The binder covered a largely helical face of its target, a DUF1284 domain-containing protein from Dethiobacter alkaliphilus. That surface ran from a phenylalanine and a cluster of small alanines, past a band of positively charged side chains, to a stretch bearing tryptophan, leucine and acidic residues. The starting design, an 85-residue minibinder, lay across it using its second and third helices.

Target sequence: MLTLRAHHLLCLPRFRGRGYSEEFTANMAAVAKSLSENPRQLVRITDGPDDICDFCPHLNNRQCVNARNVKKRDRQVLAFLGLQAGESREYAFLQQRLHALKGAAFQKCCADCGWLDLCLSFAEA

Starting binder sequence: SRAARILKKLIEEVPFPPPLKVLIEILIELYEDLEMAREMKREVEEDKSLSEKVRRRRLRILRKMIRRYTRWIPEAIPEVIEEAQ

Predicted structure:
């Protein structure tokens, strides 16, 4: 049974493999493929590191604004779903509930990488 | 911003249902991030120590952020209203 941190539920259906290591990208793609092939599988939802996080050292260990907001996103998604960390639900059921969180609110939570892009631009200088 | 301060006070005083509270929090973030991005854009424009390449890259990122937040705020308001009903 896969363990997913809550805010990854927002990003998994739209993962496009950009801006990360090859190892992280391959792992995320494998998780996304498993979920698309069996969307009724149970997943455990967490507010801490999951199997995806173990391959993303650049975001969890950096002093970036987006890295500080990751725990906030987990809390927001759990509250939106009415779940506590550690609960398990069918992945398809969770995505159906999150469908109501679409448009600008969804895009702000999942697709807004602007602060990360800005933080990385300072490191390159 | 004034809008973000008003909304923050509102969610502290009213016990909104969690889905609605989350949407209001996101709206607050949009207002705050817009204000911060505008301030940082001004700082980048005024920083004479930056190379042209670095300045252009940072301005491109900041302008994109400002455009997105400016568009998302009026789109998010109806989402909050719909959830409240």
């Amino acid at each position: 049974m896969l363990t997913l941190r809550a805010h990854h539920l927002l990003c998994l259906p739209r993962f496009r493999g950009r801006g990360y290591s090859e190892e992280f990208t391959a792992n995320m793609a494998a998780v996304a493929k498993s979920l698309s092939e069996n969307p009724r599988q149970l997943v455990r939802i967490t507010d801490g590191p999951d199997d995806i996080c173990d391959f993303c050292p650049h975001l969890n260990n950096r002093q970036c604004v987006n890295a500080r907001n990751v725990k906030k996103r987990d809390r927001q998604v759990l509250a939106f779903l009415g779940l506590q960390a550690g609960e398990s639900r069918e992945y398809a059921f969770l995505q159906q509930r999150l469908h109501a969180l679409k448009g600008a609110a969804f895009q702000k939570c999942c697709a807004d990488c602007g602060w990360l892009d800005l933080c990385l631009s300072f490191a390159e200088a | 911003s004034r809008a973000a301060r008003i909304l923050k006070k509102l969610i502290e005083e009213v016990p909104f249902p969690p889905p609605l509270k989350v949407l209001i929090e996101i709206l607050i973030e949009l207002y705050e991030d817009l204000e911060m991005a505008r301030e940082m854009k001004r700082e980048v424009e005024e920083d004479k120590s930056l190379s042209e390449k670095v300045r252009r890259r940072r301005l491109r990122i900041l302008r994109k952020m400002i455009r997105r937040y400016t568009r998302w705020i009026p789109e998010a308001i109806p989402e909050v209203i719909e959830e409240a009903q």

Every verdict on binding came from a prediction, with structures and outcomes alike computed rather than measured. Each trial made one or more swaps in the parent sequence, meaning the best binder design up to that point, and was compared with it.

Trial 1 made the swap I61L in the binder's third helix, where the isoleucine rested against the target's D117 and L118. The variant was neither a better nor a poorer predicted binder, and the parent sequence stayed. Leucine reached the same target residues, which suggested that the position of the branch in this hydrophobic side chain mattered little.

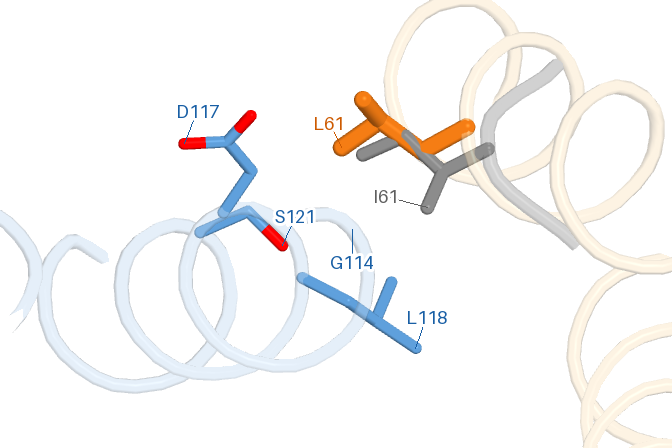
The I61L swap beside target G114, D117, L118 and S121, with the old side chain in gray, the new one in orange and the target's residues in blue. These views use one predicted model apiece and draw its polar contacts as dashes; the text goes by what most predictions agree on, which may be fewer bonds.

Trial 2 tested P78M, replacing a third-helix proline that had no lasting contact with the target. This gave a better predicted binder, which became the parent sequence. The methionine made no lasting contact either, but binder L23 now met target F80, and binder E79 settled against target A104. Proline lacks the backbone hydrogen that a helix uses for hydrogen bonding, so removing it may have let the helix present its neighbors more favorably.

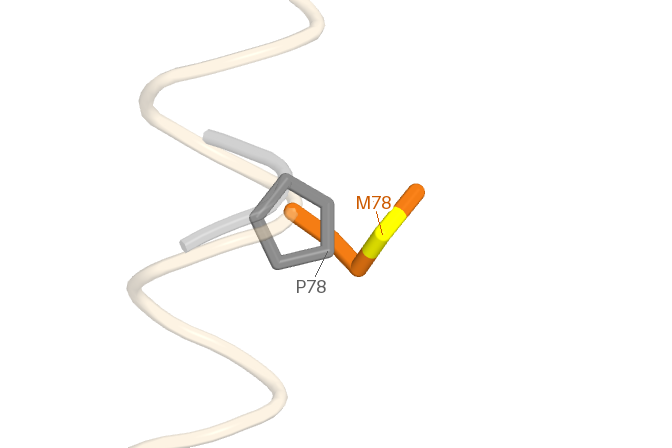
The P78M swap, with no target residue near enough to be drawn.

Trial 3 combined E29L+R57H+E79Q. Binder E29, in the second helix, formed salt bridges with target K72 and R73 and a hydrogen bond with Q76. In the third helix, R57 touched target S121 and paired with E124, while E79 lay against target G103 and A104 and hydrogen-bonded to the backbone of A104 and A105. The result was a far poorer predicted binder, and it was dropped. No reliable bound arrangement emerged. Removing charged groups from several polar interactions at once was a plausible cause, though the blame could not be divided among the swaps.

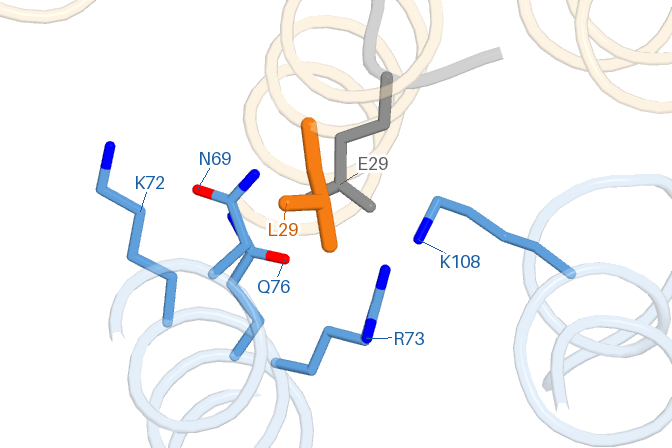
The E29L swap near target N69, K72, R73, Q76 and K108.

In trial 4, V22T altered a second-helix valine that nestled against target Q76, A79 and F80. A poorer predicted binder resulted, so valine stayed. Threonine kept the contacts with Q76 and F80 but lost A79. It has nearly the shape of valine, with a hydroxyl in place of a methyl, and in this pose it probably gave up hydrophobic contact without gaining a hydrogen bond in return.

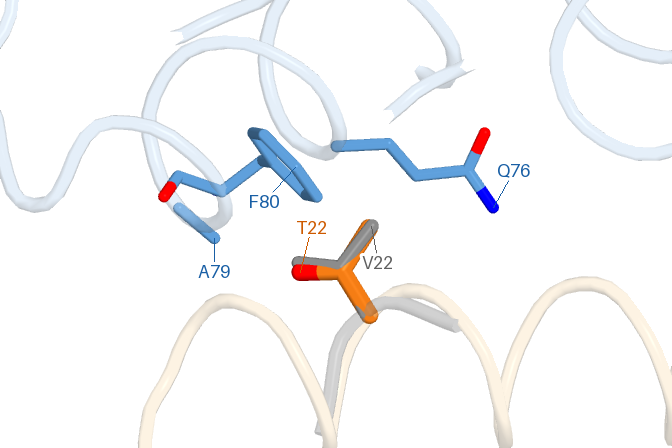
The V22T swap beside target Q76, A79 and F80.

Trial 5 brought together E75D+A76Y+E79R in the third helix. Binder E75 and A76 only grazed target A104, whereas E79 held the target backbone at A104 and A105. The variant proved a poorer predicted binder and was set aside. Its placement on the target was too uncertain to read contacts from. Arginine cannot accept hydrogen bonds as glutamate does, and tyrosine might have crowded the site, but no swap was tested separately.

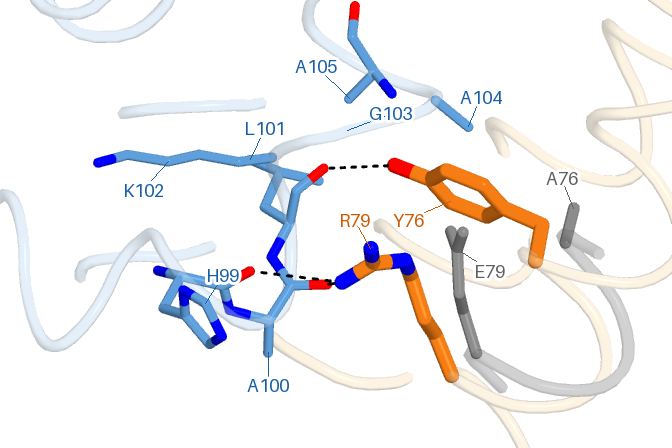
The E79R and A76Y swaps beside the target stretch from H99 to A105.

Trial 6 made E79D alone, shortening the glutamate that lay on target G103 and A104 and bonded to the backbone of A104 and A105. This was a poorer predicted binder, and glutamate was retained. Again the model offered no dependable pose. Those target alanines lie at the start of a helix, where exposed backbone NH groups welcome a carboxylate. Since aspartate kept the charge, reach and geometry seemed to matter as well.

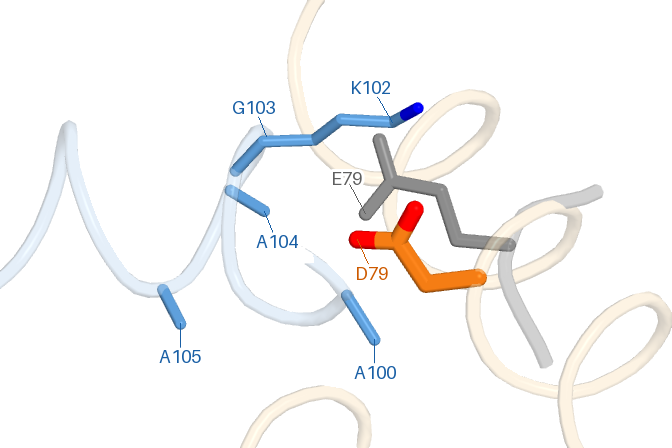
The E79D swap near target A100, K102, G103, A104 and A105.

Trial 7 returned to the binder isoleucine touching target D117 and L118, with I61V. The outcome was an equally good predicted binder, leaving the parent sequence unchanged. The shorter valine reached only L118, and binder M65 lost touch with target G114. Those contacts apparently contributed little.

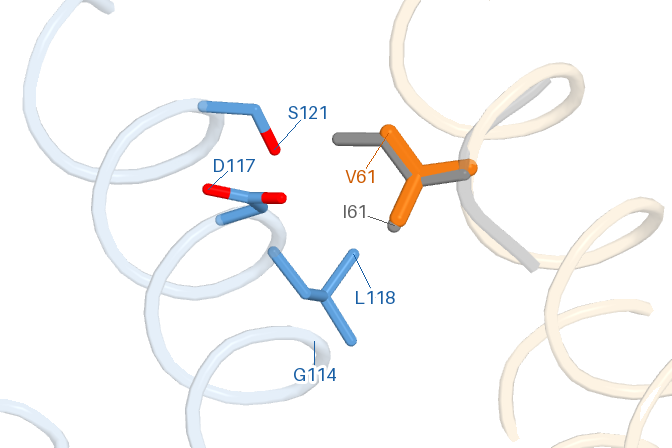
The I61V swap beside target G114, D117, L118 and S121.

Trial 8 tried L30V+M36K+I61L. In the second helix, binder L30 leaned on target K108 and M36 on target W115, while I61 met target D117 and L118. As a predicted binder the variant was about level with the parent sequence, and it was not carried forward. Each new side chain kept its predecessor's partners. Lysine has a hydrocarbon stem that can lie against an aromatic ring much as methionine does, which may explain why the added charge was tolerated.

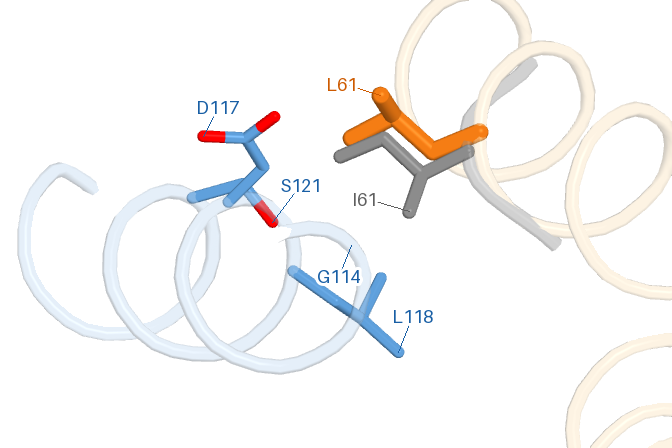
The I61L swap from this combination, with target G114, D117, L118 and S121.

Trial 9 introduced M40F+R58L+Y69A. Binder M40, in the second helix, contacted target W115 and L118, and in the third helix R58 touched target F122 and Y69 lay against target K108. Together the swaps made a far poorer predicted binder, which was discarded. No trustworthy pose was found. Cutting tyrosine back to alanine could have left a gap beside K108, and a rigid phenylalanine might have fitted badly where methionine could bend, but the trial could not separate these possibilities from an effect of R58L.

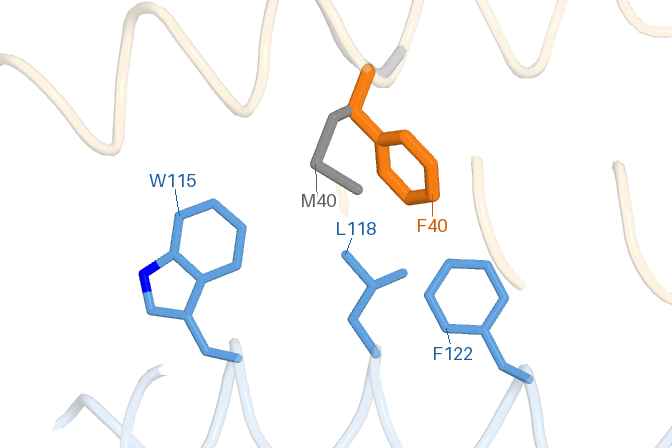
The M40F swap near target W115, L118 and F122, with the variant laid onto the earlier design's pose.

Trial 10 made I26F, at a second-helix isoleucine tucked against target A105, K108 and C109. That swap alone produced a far poorer predicted binder, so isoleucine remained. The model could no longer place the binder with confidence. Both side chains are hydrophobic, so the likely problem was shape, with a broad, flat ring too bulky for the space.

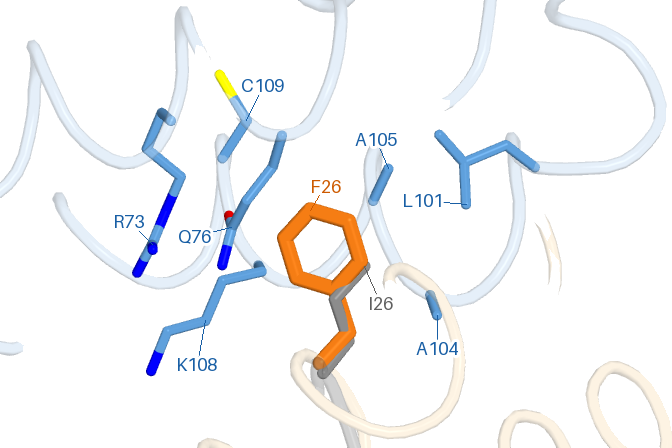
The I26F swap among target R73, Q76, L101, A104, A105, K108 and C109.

Trial 11 tested A76L, enlarging the third-helix alanine that just brushed target A104. The variant was a better predicted binder and took over as the parent sequence. Leucine reached target A105, probably filling space that alanine had left open. Meanwhile binder D33 and M36 lost their contacts with target W115, a hint that this tryptophan was not an essential anchor.

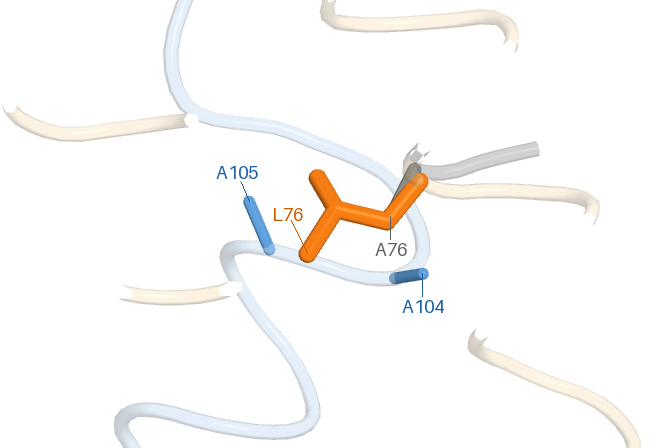
The A76L swap beside target A104 and A105.

Trial 12 paired V80I+E83M near the end of the third helix, where neither old residue kept any regular contact with the target. The pair yielded a better predicted binder, and both swaps were carried forward. Binder I80 still made no regular contact, but M83 reached the target's F80, and binder D33 no longer sat close to the like-charged target D112. A flexible, nonpolar methionine suits an aromatic ring, making that contact an attractive explanation, although its share of the gain was not isolated.

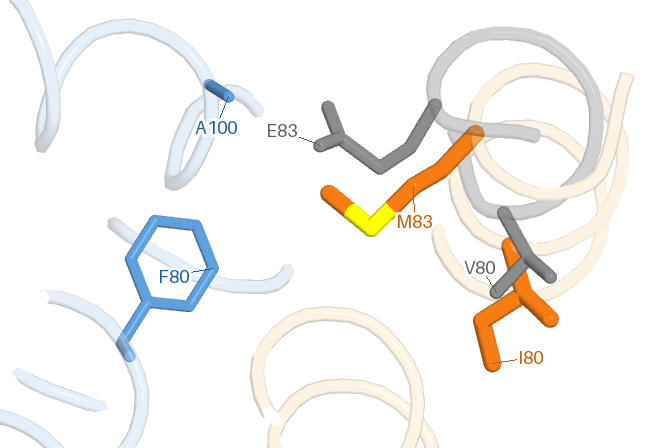
The E83M and V80I swaps with target F80 and A100.

Trial 13 combined K21R+V22T+M65R. In the second helix, binder K21 had no stable target contact and V22 touched target Q76 and F80; in the third, M65 rested on target W115. The combination was a better predicted binder and became the new parent sequence. The pose shifted, and T22 now hydrogen-bonded to the backbone of target A79 and F80 while still touching F80. Neither arginine held on to the target. Binder P18 gained contact with target G82 and binder L23 with target F80, while binder E25 lost its hydrogen bond to target Q76 and binder E29 its salt bridge to target R73. V22T alone had given a poorer predicted binder in an earlier parent sequence, so threonine's value probably depended on a pose that offered its hydroxyl a partner.

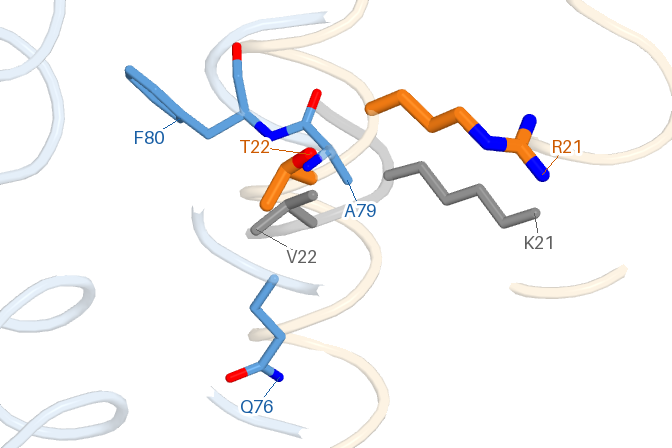
The V22T and K21R swaps with target Q76, A79 and F80.

Trial 14 made R65A, trimming a binder arginine with no persistent target contact. It turned out a poorer predicted binder, and arginine stayed. Alanine made no such contact either, yet binder P18 left target G82, binder L23 left target F80, and binder T22 lost its bond to the backbone of target A79. Binder E29 regained target R73 but also approached the negatively charged target D112. R65 thus seemed to support the shifted pose indirectly, by a route the contacts did not reveal.

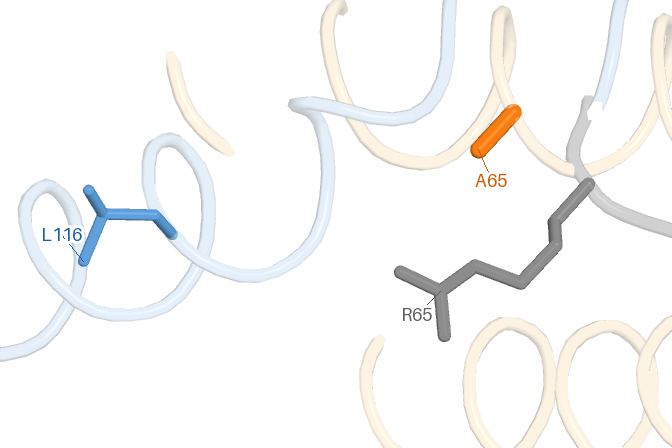
The R65A swap with target L116.

Trial 15 tried T22S+I26L+R68H. Binder T22 touched target F80 and bonded to the backbone of A79 and F80, binder I26 lay against target K108, and R68, in the third helix, had no settled partner on the target. The swaps gave a poorer predicted binder and were not kept. Serine touched target A79 and F80 without the hydrogen bonds, leucine met target A105 and C109 instead of K108, and histidine found no partner. Threonine and isoleucine both branch close to the backbone, and that shape may have helped hold their contacts, though no swap could be singled out.

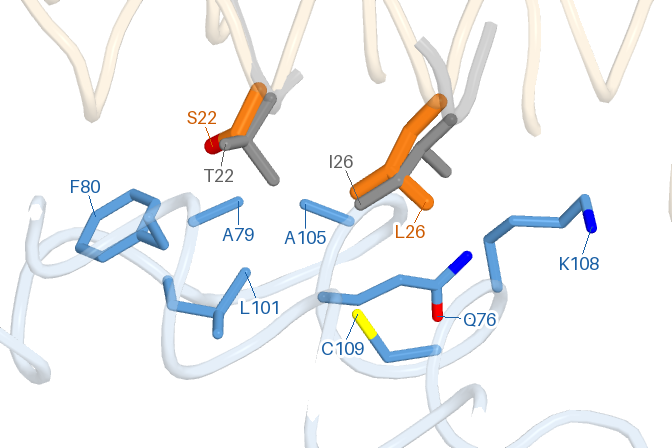
The I26L and T22S swaps among target Q76, A79, F80, L101, A105, K108 and C109.

Trial 16 made P19L+E29S+K64R. Binder P19, early in the second helix, rested on target F80, and binder E29 formed salt bridges with target K72 and K108 and a hydrogen bond with Q76. K64, in the third helix, had no steady hold on the target. This variant was a far poorer predicted binder, and the parent sequence stood. Leucine still touched target F80 and arginine gained a salt bridge to target D117, but serine managed only a hydrogen bond to target K108. Binder T22 lost its backbone bonds, and binder P18 parted from target G82. The missing charge at position 29 was a likely contributor, as in trial 3, although replacing the rigid proline could also have disturbed the nearby contacts.

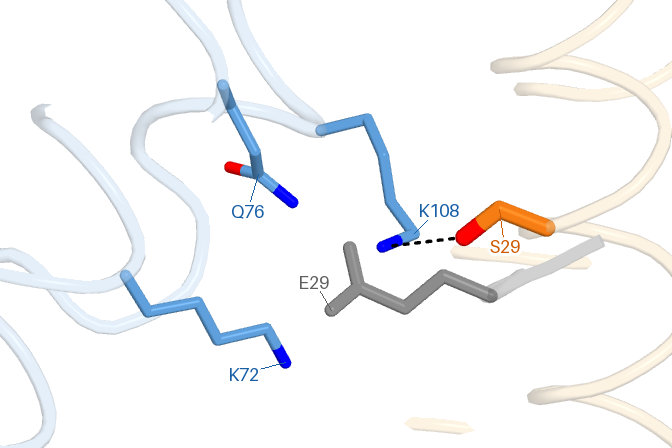
The E29S swap beside target K72, Q76 and K108.

The best design overall came from trial 13 and carried K21R+V22T+M65R+A76L+P78M+V80I+E83M. It was a far better predicted binder than the starting design, with a confidently modelled interface.

Final binder sequence: SRAARILKKLIEEVPFPPPLRTLIEILIELYEDLEMAREMKREVEEDKSLSEKVRRRRLRILRKRIRRYTRWIPELIMEIIEMAQ

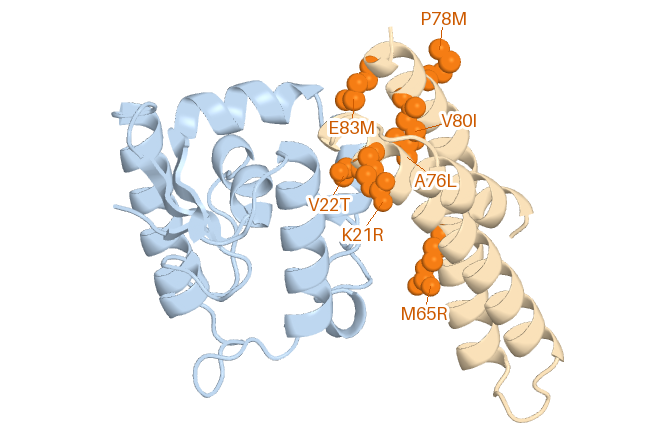
The whole final complex, with the target in pale blue, the binder in pale orange and the side chains that differ from the start as orange spheres.

The predictions favored a binder gathered around the target's F80, K108 and the helix start at A104 and A105. Target F80 was best served by nonpolar neighbors, namely binder P19, L23 and M83, with P18 against the nearby target G82. Threonine suited binder position 22 when the pose let it bond to the target backbone. Around target K108, the favored arrangement used isoleucine at binder position 26, a mid-sized hydrophobic residue at 30, and the aromatic Y69 and W72 against the lysine, with the acidic E29 and D33 meeting its charge. Binder E29 also tied in target K72 and Q76, although it was only ever replaced in combinations, and D33 and W72 were never varied. At the target's helix start, the models preferred a full-length glutamate at binder position 79 and leucine over alanine at 76.

Away from direct contact, the predictions favored methionine over proline at binder position 78 and arginine over alanine at 65. They were indifferent among the aliphatic residues tried at 61, and the final interface did without the target's W115 and L118. They argued against phenylalanine at binder position 26, a shortened acid at 79 and a hydroxyl at 22 with no partner, and, less directly, against removing the negative charge at 29 or 79 or the aromatic ring at 69.